# Side-chain replacements in a nanobody against ribosomal protein uL22

The target is uL22, a protein of the large subunit of the bacterial ribosome. The site considered here is largely helical, with a short loop, and mixes small hydrophobic patches with glutamate, lysine and arginine side chains.

Target sequence: MEVRAITRYVRISPSKAAEISRLIQGKTVTEALAIVEISPRKAARLFAKTLKSAIANAENSDKNPMKKETLKVKKAAADPGPMLRRYRPKARGMAGRIRKRMSHFTVVLTDE

Starting nanobody (VHH) sequence: QVQLQESGGGLVQPGGSLRLSCAASGFTFSRYTMYWVRQAPEKGLEWVSTIESGDGRTYYKDSVKGRFTVSRDNAKNTLYLQMNSLKPEDAAQYYCAKGADYDNYDDYEDYSRGQGTQVTVSS

Predicted structure:
């Protein structure tokens, strides 16, 4: 049985998020939670929200509720979202652009 | 300001026991899930044990189940790890860690673990 959670439009670059997704890929949910909750990285805290949503979806499923203790992270991925291109004022004679990377987080949990 | 201070490490023979303590201050200790993690030389951090807030459910890495017991005393703001039947592979720097505060995830200075205490198991 699989359960997923997706968080779209997360304001973090996919490369920073991928550092965290690689750490939790294949881990038990209890270990994955520890990794993301004790990391000083912003990406870990953002991924923790998606991970917790997936756990809640698994535990609260009406048809096939799953126990947290049986869950493993089958997939943790950060895919590129749209790039926000923002114009910001600069000193006279300079044009400035700000590129804000976004990511879409996917977490798939399994009890197999 | 969150402060965590581990103690109780030392040198022990295989099969021996140690009890680690972690004194916590600067946050409402009883509201947070707490963790023990460890780091051997030239290795990354390894999760060891979790104790949740609330009902106090505990979880253990498979290699320490039955040998280690995590506990907390919320009145003393203290986390404990009782380590029995110690093996050479248990030798590491042990850290306690506080779970993250998701309501304040922009906090760059969230140092959620202490300085650690060394556990050495000699043959």
């Amino acid at each position: 049985m699989e359960v997923r959670a997706i968080t779209r439009y997360v304001r973090i670059s996919p490369s920073k998020a991928a550092e965290i997704s690689r750490l939790i890929q294949g881990k038990t949910v209890t270990e994955a939670l520890a990794i993301v909750e004790i990391s000083p990285r912003k990406a870990a805290r953002l991924f923790a929200k998606t991970l917790k949503s997936a756990i809640a979806n698994a535990e609260n499923s009406d048809k096939n509720p799953m126990k947290k203790e049986t869950l493993k992270v089958k997939k943790a991925a950060a895919d590129p979202g749209p790039m926000l291109r923002r114009y910001r004022p600069k000193a006279r004679g300079m044009a400035g652009r700000i590129r804000k990377r976004m990511s879409h987080f996917t977490v798939v949990l399994t009890d197999e | 300001q969150v402060q965590l201070q581990e103690s109780g490490g030392g040198l022990v023979q295989p099969g021996g026991s140690l009890r680690l303590s972690c004194a916590a201050s600067g946050f409402t200790f009883s509201r947070y899930t707490m963790y023990w993690v460890r780091q051997a030389p030239e290795k990354g951090l390894e999760w060891v044990s979790t104790i949740e807030s609330g009902d106090g459910r505990t979880y253990y890495k498979d290699s320490v189940k039955g040998r280690f017991t995590v506990s907390r005393d919320n009145a003393k703001n203290t986390l404990y790890l009782q380590m029995n039947s110690l093996k050479p592979e248990d030798a590491a720097q042990y850290y306690c860690a506080k779970g993250a505060d998701y309501d304040n995830y922009d906090d760059y200075e969230d140092y959620s673990r202490g300085q650690g205490t060394q556990v050495t198991v000699s043959s």

Residues are numbered sequentially along each chain, without an antibody numbering scheme. Every structure, and every gain, loss or lack of change described here, is computed rather than measured.

In the starting complex, the binder meets the target through all three complementarity-determining regions (CDRs) and part of its framework. Each trial makes one replacement in the reference, the best design so far, which is initially the starting nanobody.

## Trial 1: D110Y

D110Y in CDR3 leaves predicted affinity about the same. The aspartate has no lasting contact with the target, whereas tyrosine rests against target R45, and the model adds a backbone hydrogen bond between binder A100 and target E37. These additions bring no clear benefit, so the reference stands.

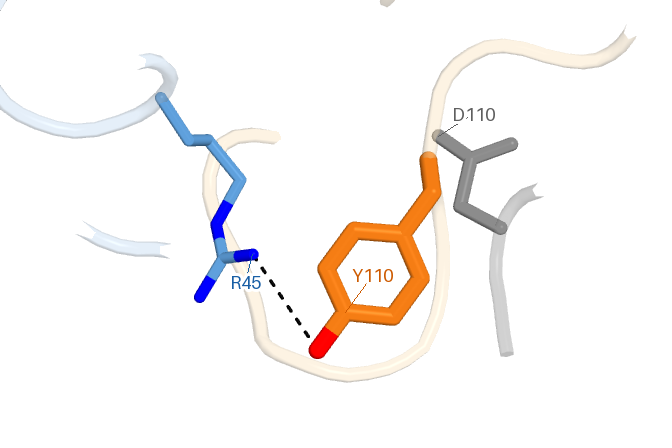
D110Y beside target R45, with the old side chain gray, the new one orange and target residues blue. Here and below, any dashes link polar atoms that lie close in one sampled model; the text counts only contacts that most of the models share.

## Trial 2: Y59N

With Y59N in CDR2, predicted affinity decreases sharply. The tyrosine lies against target T30 and E69; with asparagine, the binder cannot be placed reliably. A small amide may be unable to cover the same surface, and Y59 stays.

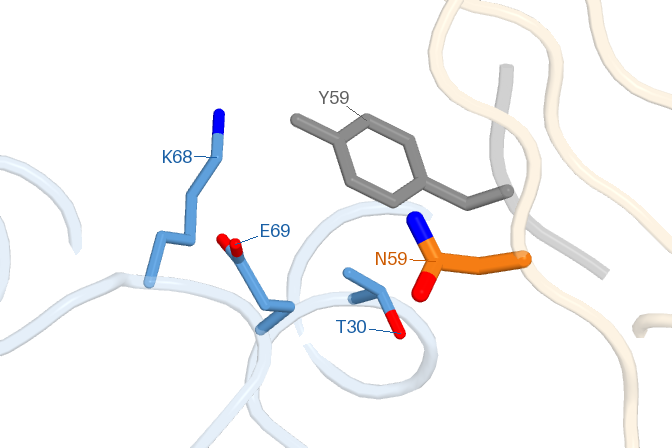
Y59N with target T30, K68 and E69.

## Trial 3: K98V

The predicted effect of K98V in CDR3 is strongly negative. The lysine only grazes target E37 and I38, yet the valine variant has no dependable binding geometry. Such marginal contacts do not explain the loss. K98 is retained.

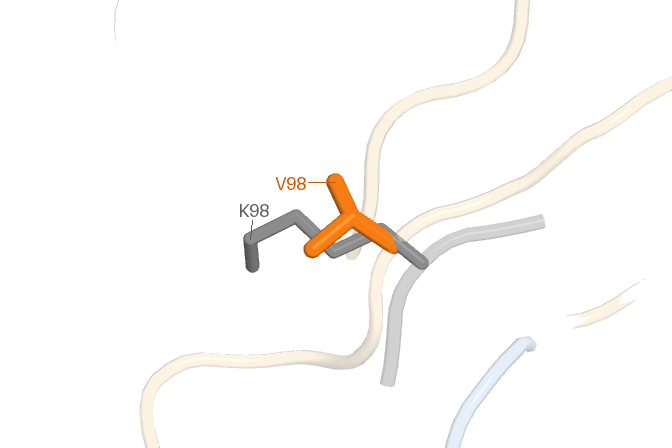
K98V, with no target residue near enough to draw.

## Trial 4: Y59R

Y59R causes a large decrease in predicted affinity and is discarded. Where tyrosine covers target T30 and E69, arginine yields no trustworthy complex, although its charge could complement that glutamate. Together with Y59N, this suggests that the patch prefers an aromatic surface to a polar or charged group.

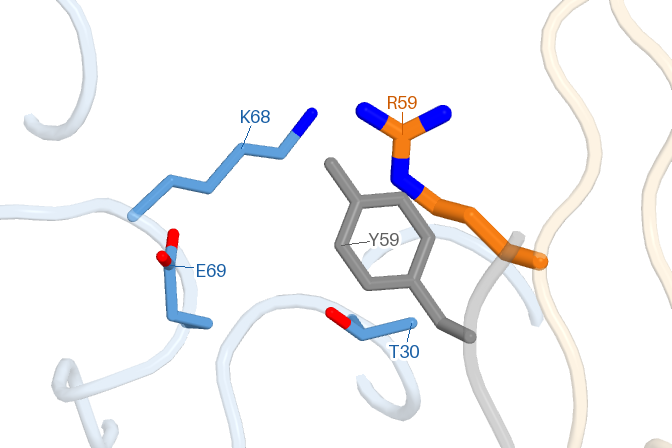
Y59R near target T30, K68 and E69.

## Trial 5: A100I

Predicted affinity increases with A100I in CDR3. Alanine touches target E37 and shares a backbone hydrogen bond with it. Isoleucine lacks that bond in this model but contacts both E37 and target R45, probably because its larger hydrocarbon group reaches the nonpolar stems of both side chains. The A100I design becomes the reference.

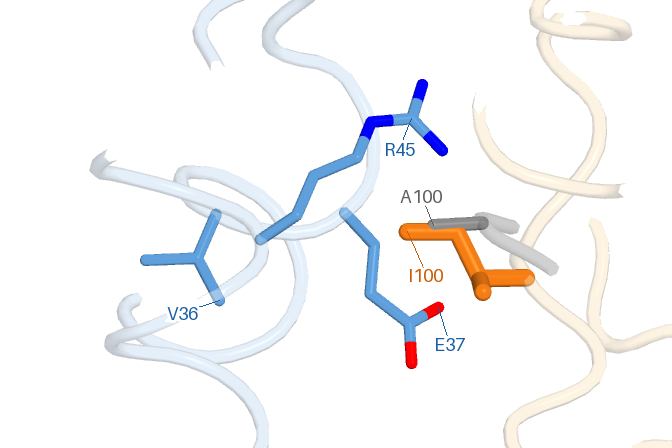
A100I among target V36, E37 and R45.

## Trial 6: Y108N

Y108N in CDR3 has an essentially neutral predicted effect. The ring leans on target R45, while asparagine makes no persistent contact, so this interaction appears dispensable. The reference is unchanged.

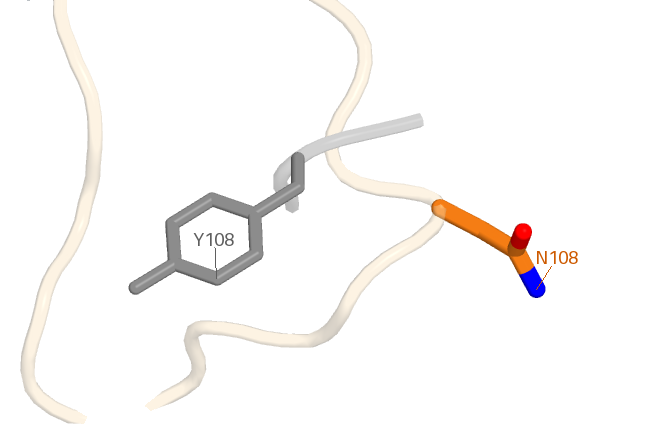
Y108N, with the old binder overlaid on the new pose and no target residue near enough to draw.

## Trial 7: E52D

Predicted affinity holds about level with E52D in CDR2. Glutamate forms a salt bridge with target K68, which the shorter aspartate hardly reaches, and binder Y108 also loses contact with target R45. The bridge seems to contribute little, as is common when water competes for the charges. E52 stays.

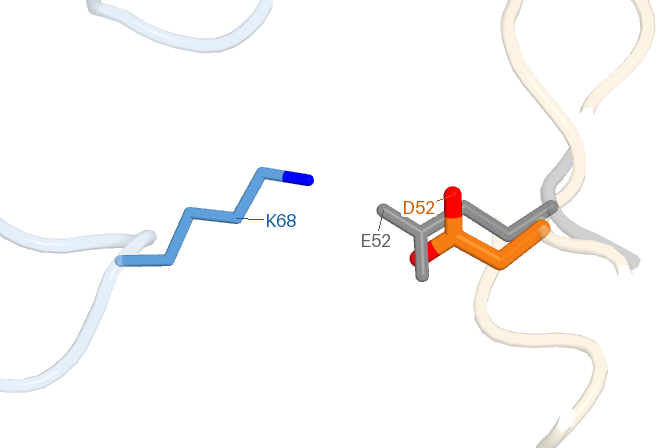
E52D opposite target K68.

## Trial 8: Y105I

For Y105I in CDR3, the predicted effect is positive. Although the tyrosine touches target R45 and K49 in the starting complex, it has no stable contact in the reference. Isoleucine settles against R45, and binder I100 gains a backbone hydrogen bond to target E37, suggesting that the more compact side chain helps seat the loop. The reference now carries A100I+Y105I.

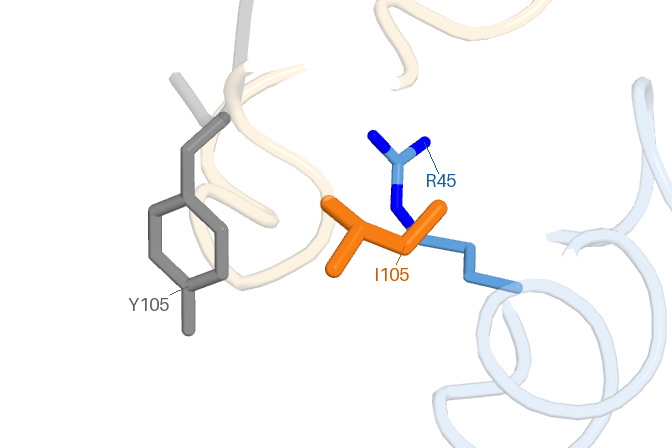
Y105I next to target R45.

## Trial 9: I100G

I100G lowers predicted affinity steeply. Glycine keeps the backbone hydrogen bond to target E37 but gives up the packing against E37 and R45. Elsewhere, binder Y35 loses its hydrogen bond to E37, and binder A97 and Y111 part from target I38 and P40, respectively. Isoleucine, which is kept, may therefore brace the surrounding interface.

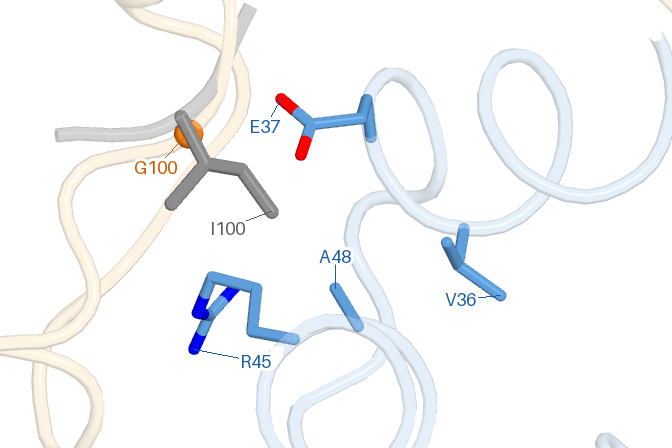
I100G with target V36, E37, R45 and A48.

## Trial 10: Y102E

Y102E in CDR3 has a strongly negative predicted effect and is set aside. Tyrosine hydrogen-bonds to target E37 and spreads across E37, A48, K49 and K52. Glutamate offers only a salt bridge to K52, apparently a poor exchange for that broad contact.

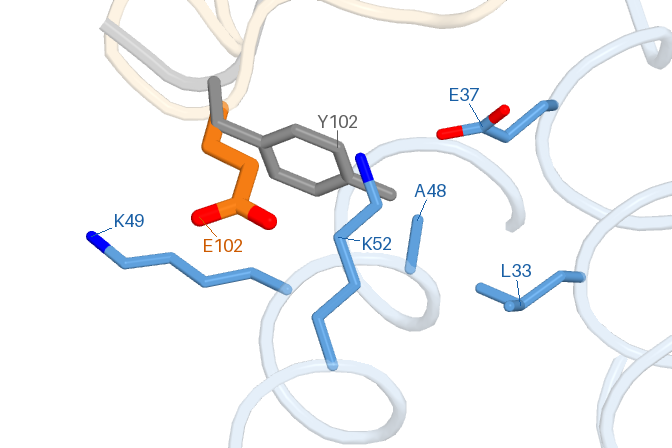
Y102E amid target L33, E37, A48, K49 and K52.

## Trial 11: Y108E

Y108E makes little difference to predicted affinity. The tyrosine now lies along target K42 and R45, while glutamate merely brushes R45 and forms no salt bridge. As with Y108N, removing the ring seems to cost little. The reference keeps Y108.

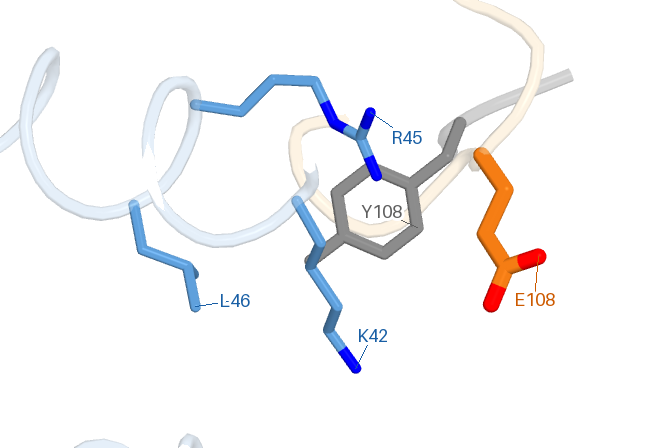
Y108E beside target K42, R45 and L46.

## Trial 12: D110W

Predicted affinity decreases greatly with D110W, so D110 remains. Both residues only skim target R45, but binder A97 loses contact with target I38, and binder I100 with R45. Tyrosine is tolerated here in the earlier reference, so the disturbance may reflect the bulkier indole, the altered CDR3, or both.

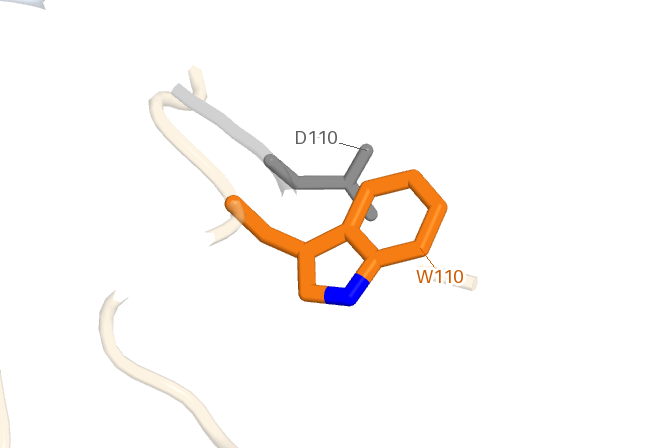
D110W, with no target residue within drawing range.

## Trial 13: Y102H

Y102H brings a large drop in predicted affinity and is not adopted. Histidine still meets target K49 and K52 but loses A48 and E37, including the hydrogen bond. Binder I105 also leaves target R45, while binder I100 gains a backbone hydrogen bond to K52. The smaller ring probably cannot span the patch.

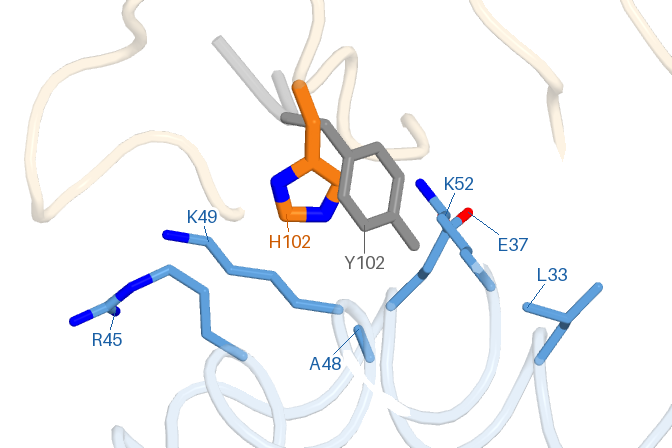
Y102H with target L33, E37, R45, A48, K49 and K52.

## Trial 14: Y102L

The predicted effect of Y102L is strongly negative, and tyrosine stays. Leucine preserves contact with target A48, K49 and K52, losing only the packing and hydrogen bond with E37. This points to the reach of the phenol to E37 as an important part of its contribution.

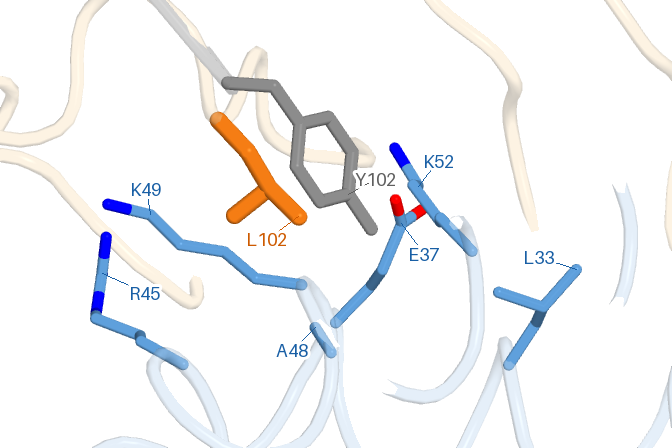
Y102L among target L33, E37, R45, A48, K49 and K52.

## Trial 15: Y35K

With Y35K in CDR1, predicted affinity falls far below that of the reference. Tyrosine covers target A34, E37 and I38 and hydrogen-bonds to E37; the lysine variant cannot be positioned with confidence. A complementary charge seemingly cannot stand in for a ring on this partly hydrophobic surface, and Y35 is retained.

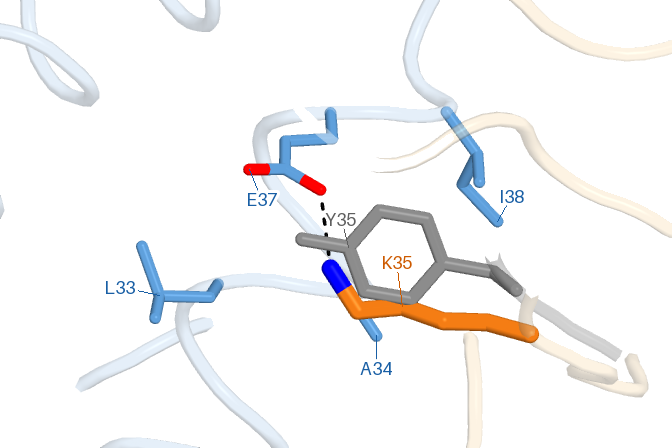
Y35K facing target L33, A34, E37 and I38.

## Trial 16: I100N

I100N sharply decreases predicted affinity and is dropped. Like glycine, asparagine retains the backbone hydrogen bond to target E37 without packing against E37 or R45. Binder A97 and I105 also lose target I38 and R45, respectively. Since asparagine is not much smaller than isoleucine, nonpolar character probably matters as well as bulk.

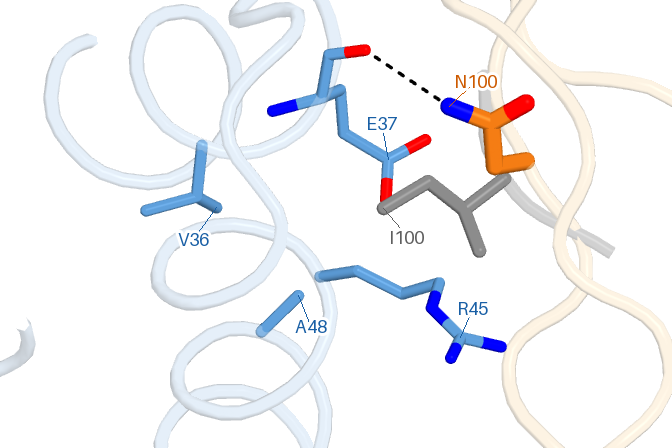
I100N near target V36, E37, R45 and A48.

## Trial 17: Y111E

Y111E in CDR3 has a large negative predicted effect. Tyrosine rests on the target loop at S39 and P40 and against R45, whereas glutamate holds no consistent contact despite the nearby positive charges. A flat ring is likely the better partner for proline and arginine, and Y111 stays.

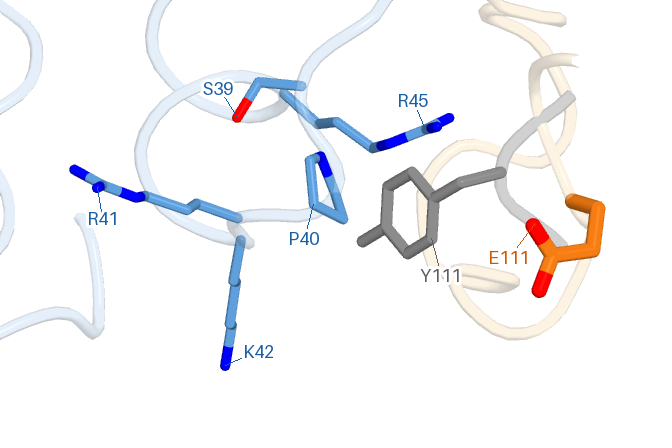
Y111E with target S39, P40, R41, K42 and R45.

## Trial 18: Y102D

Predicted affinity decreases steeply with Y102D. Aspartate touches target K52 and forms a salt bridge with it, but gives up tyrosine's other contacts and puts a negative charge near target E37. Binder I100 gains a backbone hydrogen bond to K52, while binder I105 loses target R45. Lost coverage, perhaps worsened by repulsion, is the likely cause, and the reference stands.

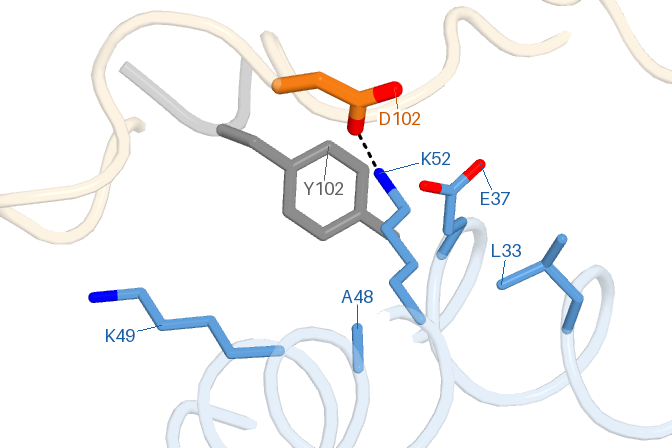
Y102D amid target L33, E37, A48, K49 and K52.

## The final design: A100I+Y105I

The best design carries A100I+Y105I. Its predicted affinity is much higher than that of the starting nanobody, though its interface is modelled with only moderate confidence.

Final sequence: QVQLQESGGGLVQPGGSLRLSCAASGFTFSRYTMYWVRQAPEKGLEWVSTIESGDGRTYYKDSVKGRFTVSRDNAKNTLYLQMNSLKPEDAAQYYCAKGIDYDNIDDYEDYSRGQGTQVTVSS

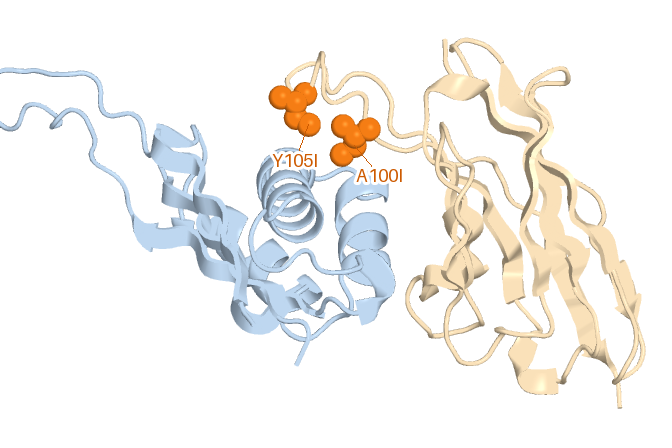
The final complex, with the target pale blue, the binder pale orange and the side chains of A100I+Y105I as orange spheres.

## What this target wants from a binder

Although the site is rich in charges, the predictions favor aromatic and aliphatic packing around target E37, I38 and R45. Tyrosines at binder positions 35 and 102 each combine broad contact with a hydrogen bond to E37. Aromatic rings are also favored at binder 59, against target T30 and E69, and at binder 111, over target S39 and P40. Isoleucine is the best residue tried at binder 100 and 105, both of which meet R45. Framework residues V37 and W47 add hydrophobic contacts, but their importance is untested.

Binder positions 52 and 108 tolerate the replacements tried without gaining from them. The predictions favor keeping binder K98 and avoiding tryptophan at 110, even though both positions have little direct contact. They disfavor glycine or a polar amide at 100, and any of the tested exchanges of the four key tyrosines for smaller or charged residues, even where an opposite charge lies close by on the target.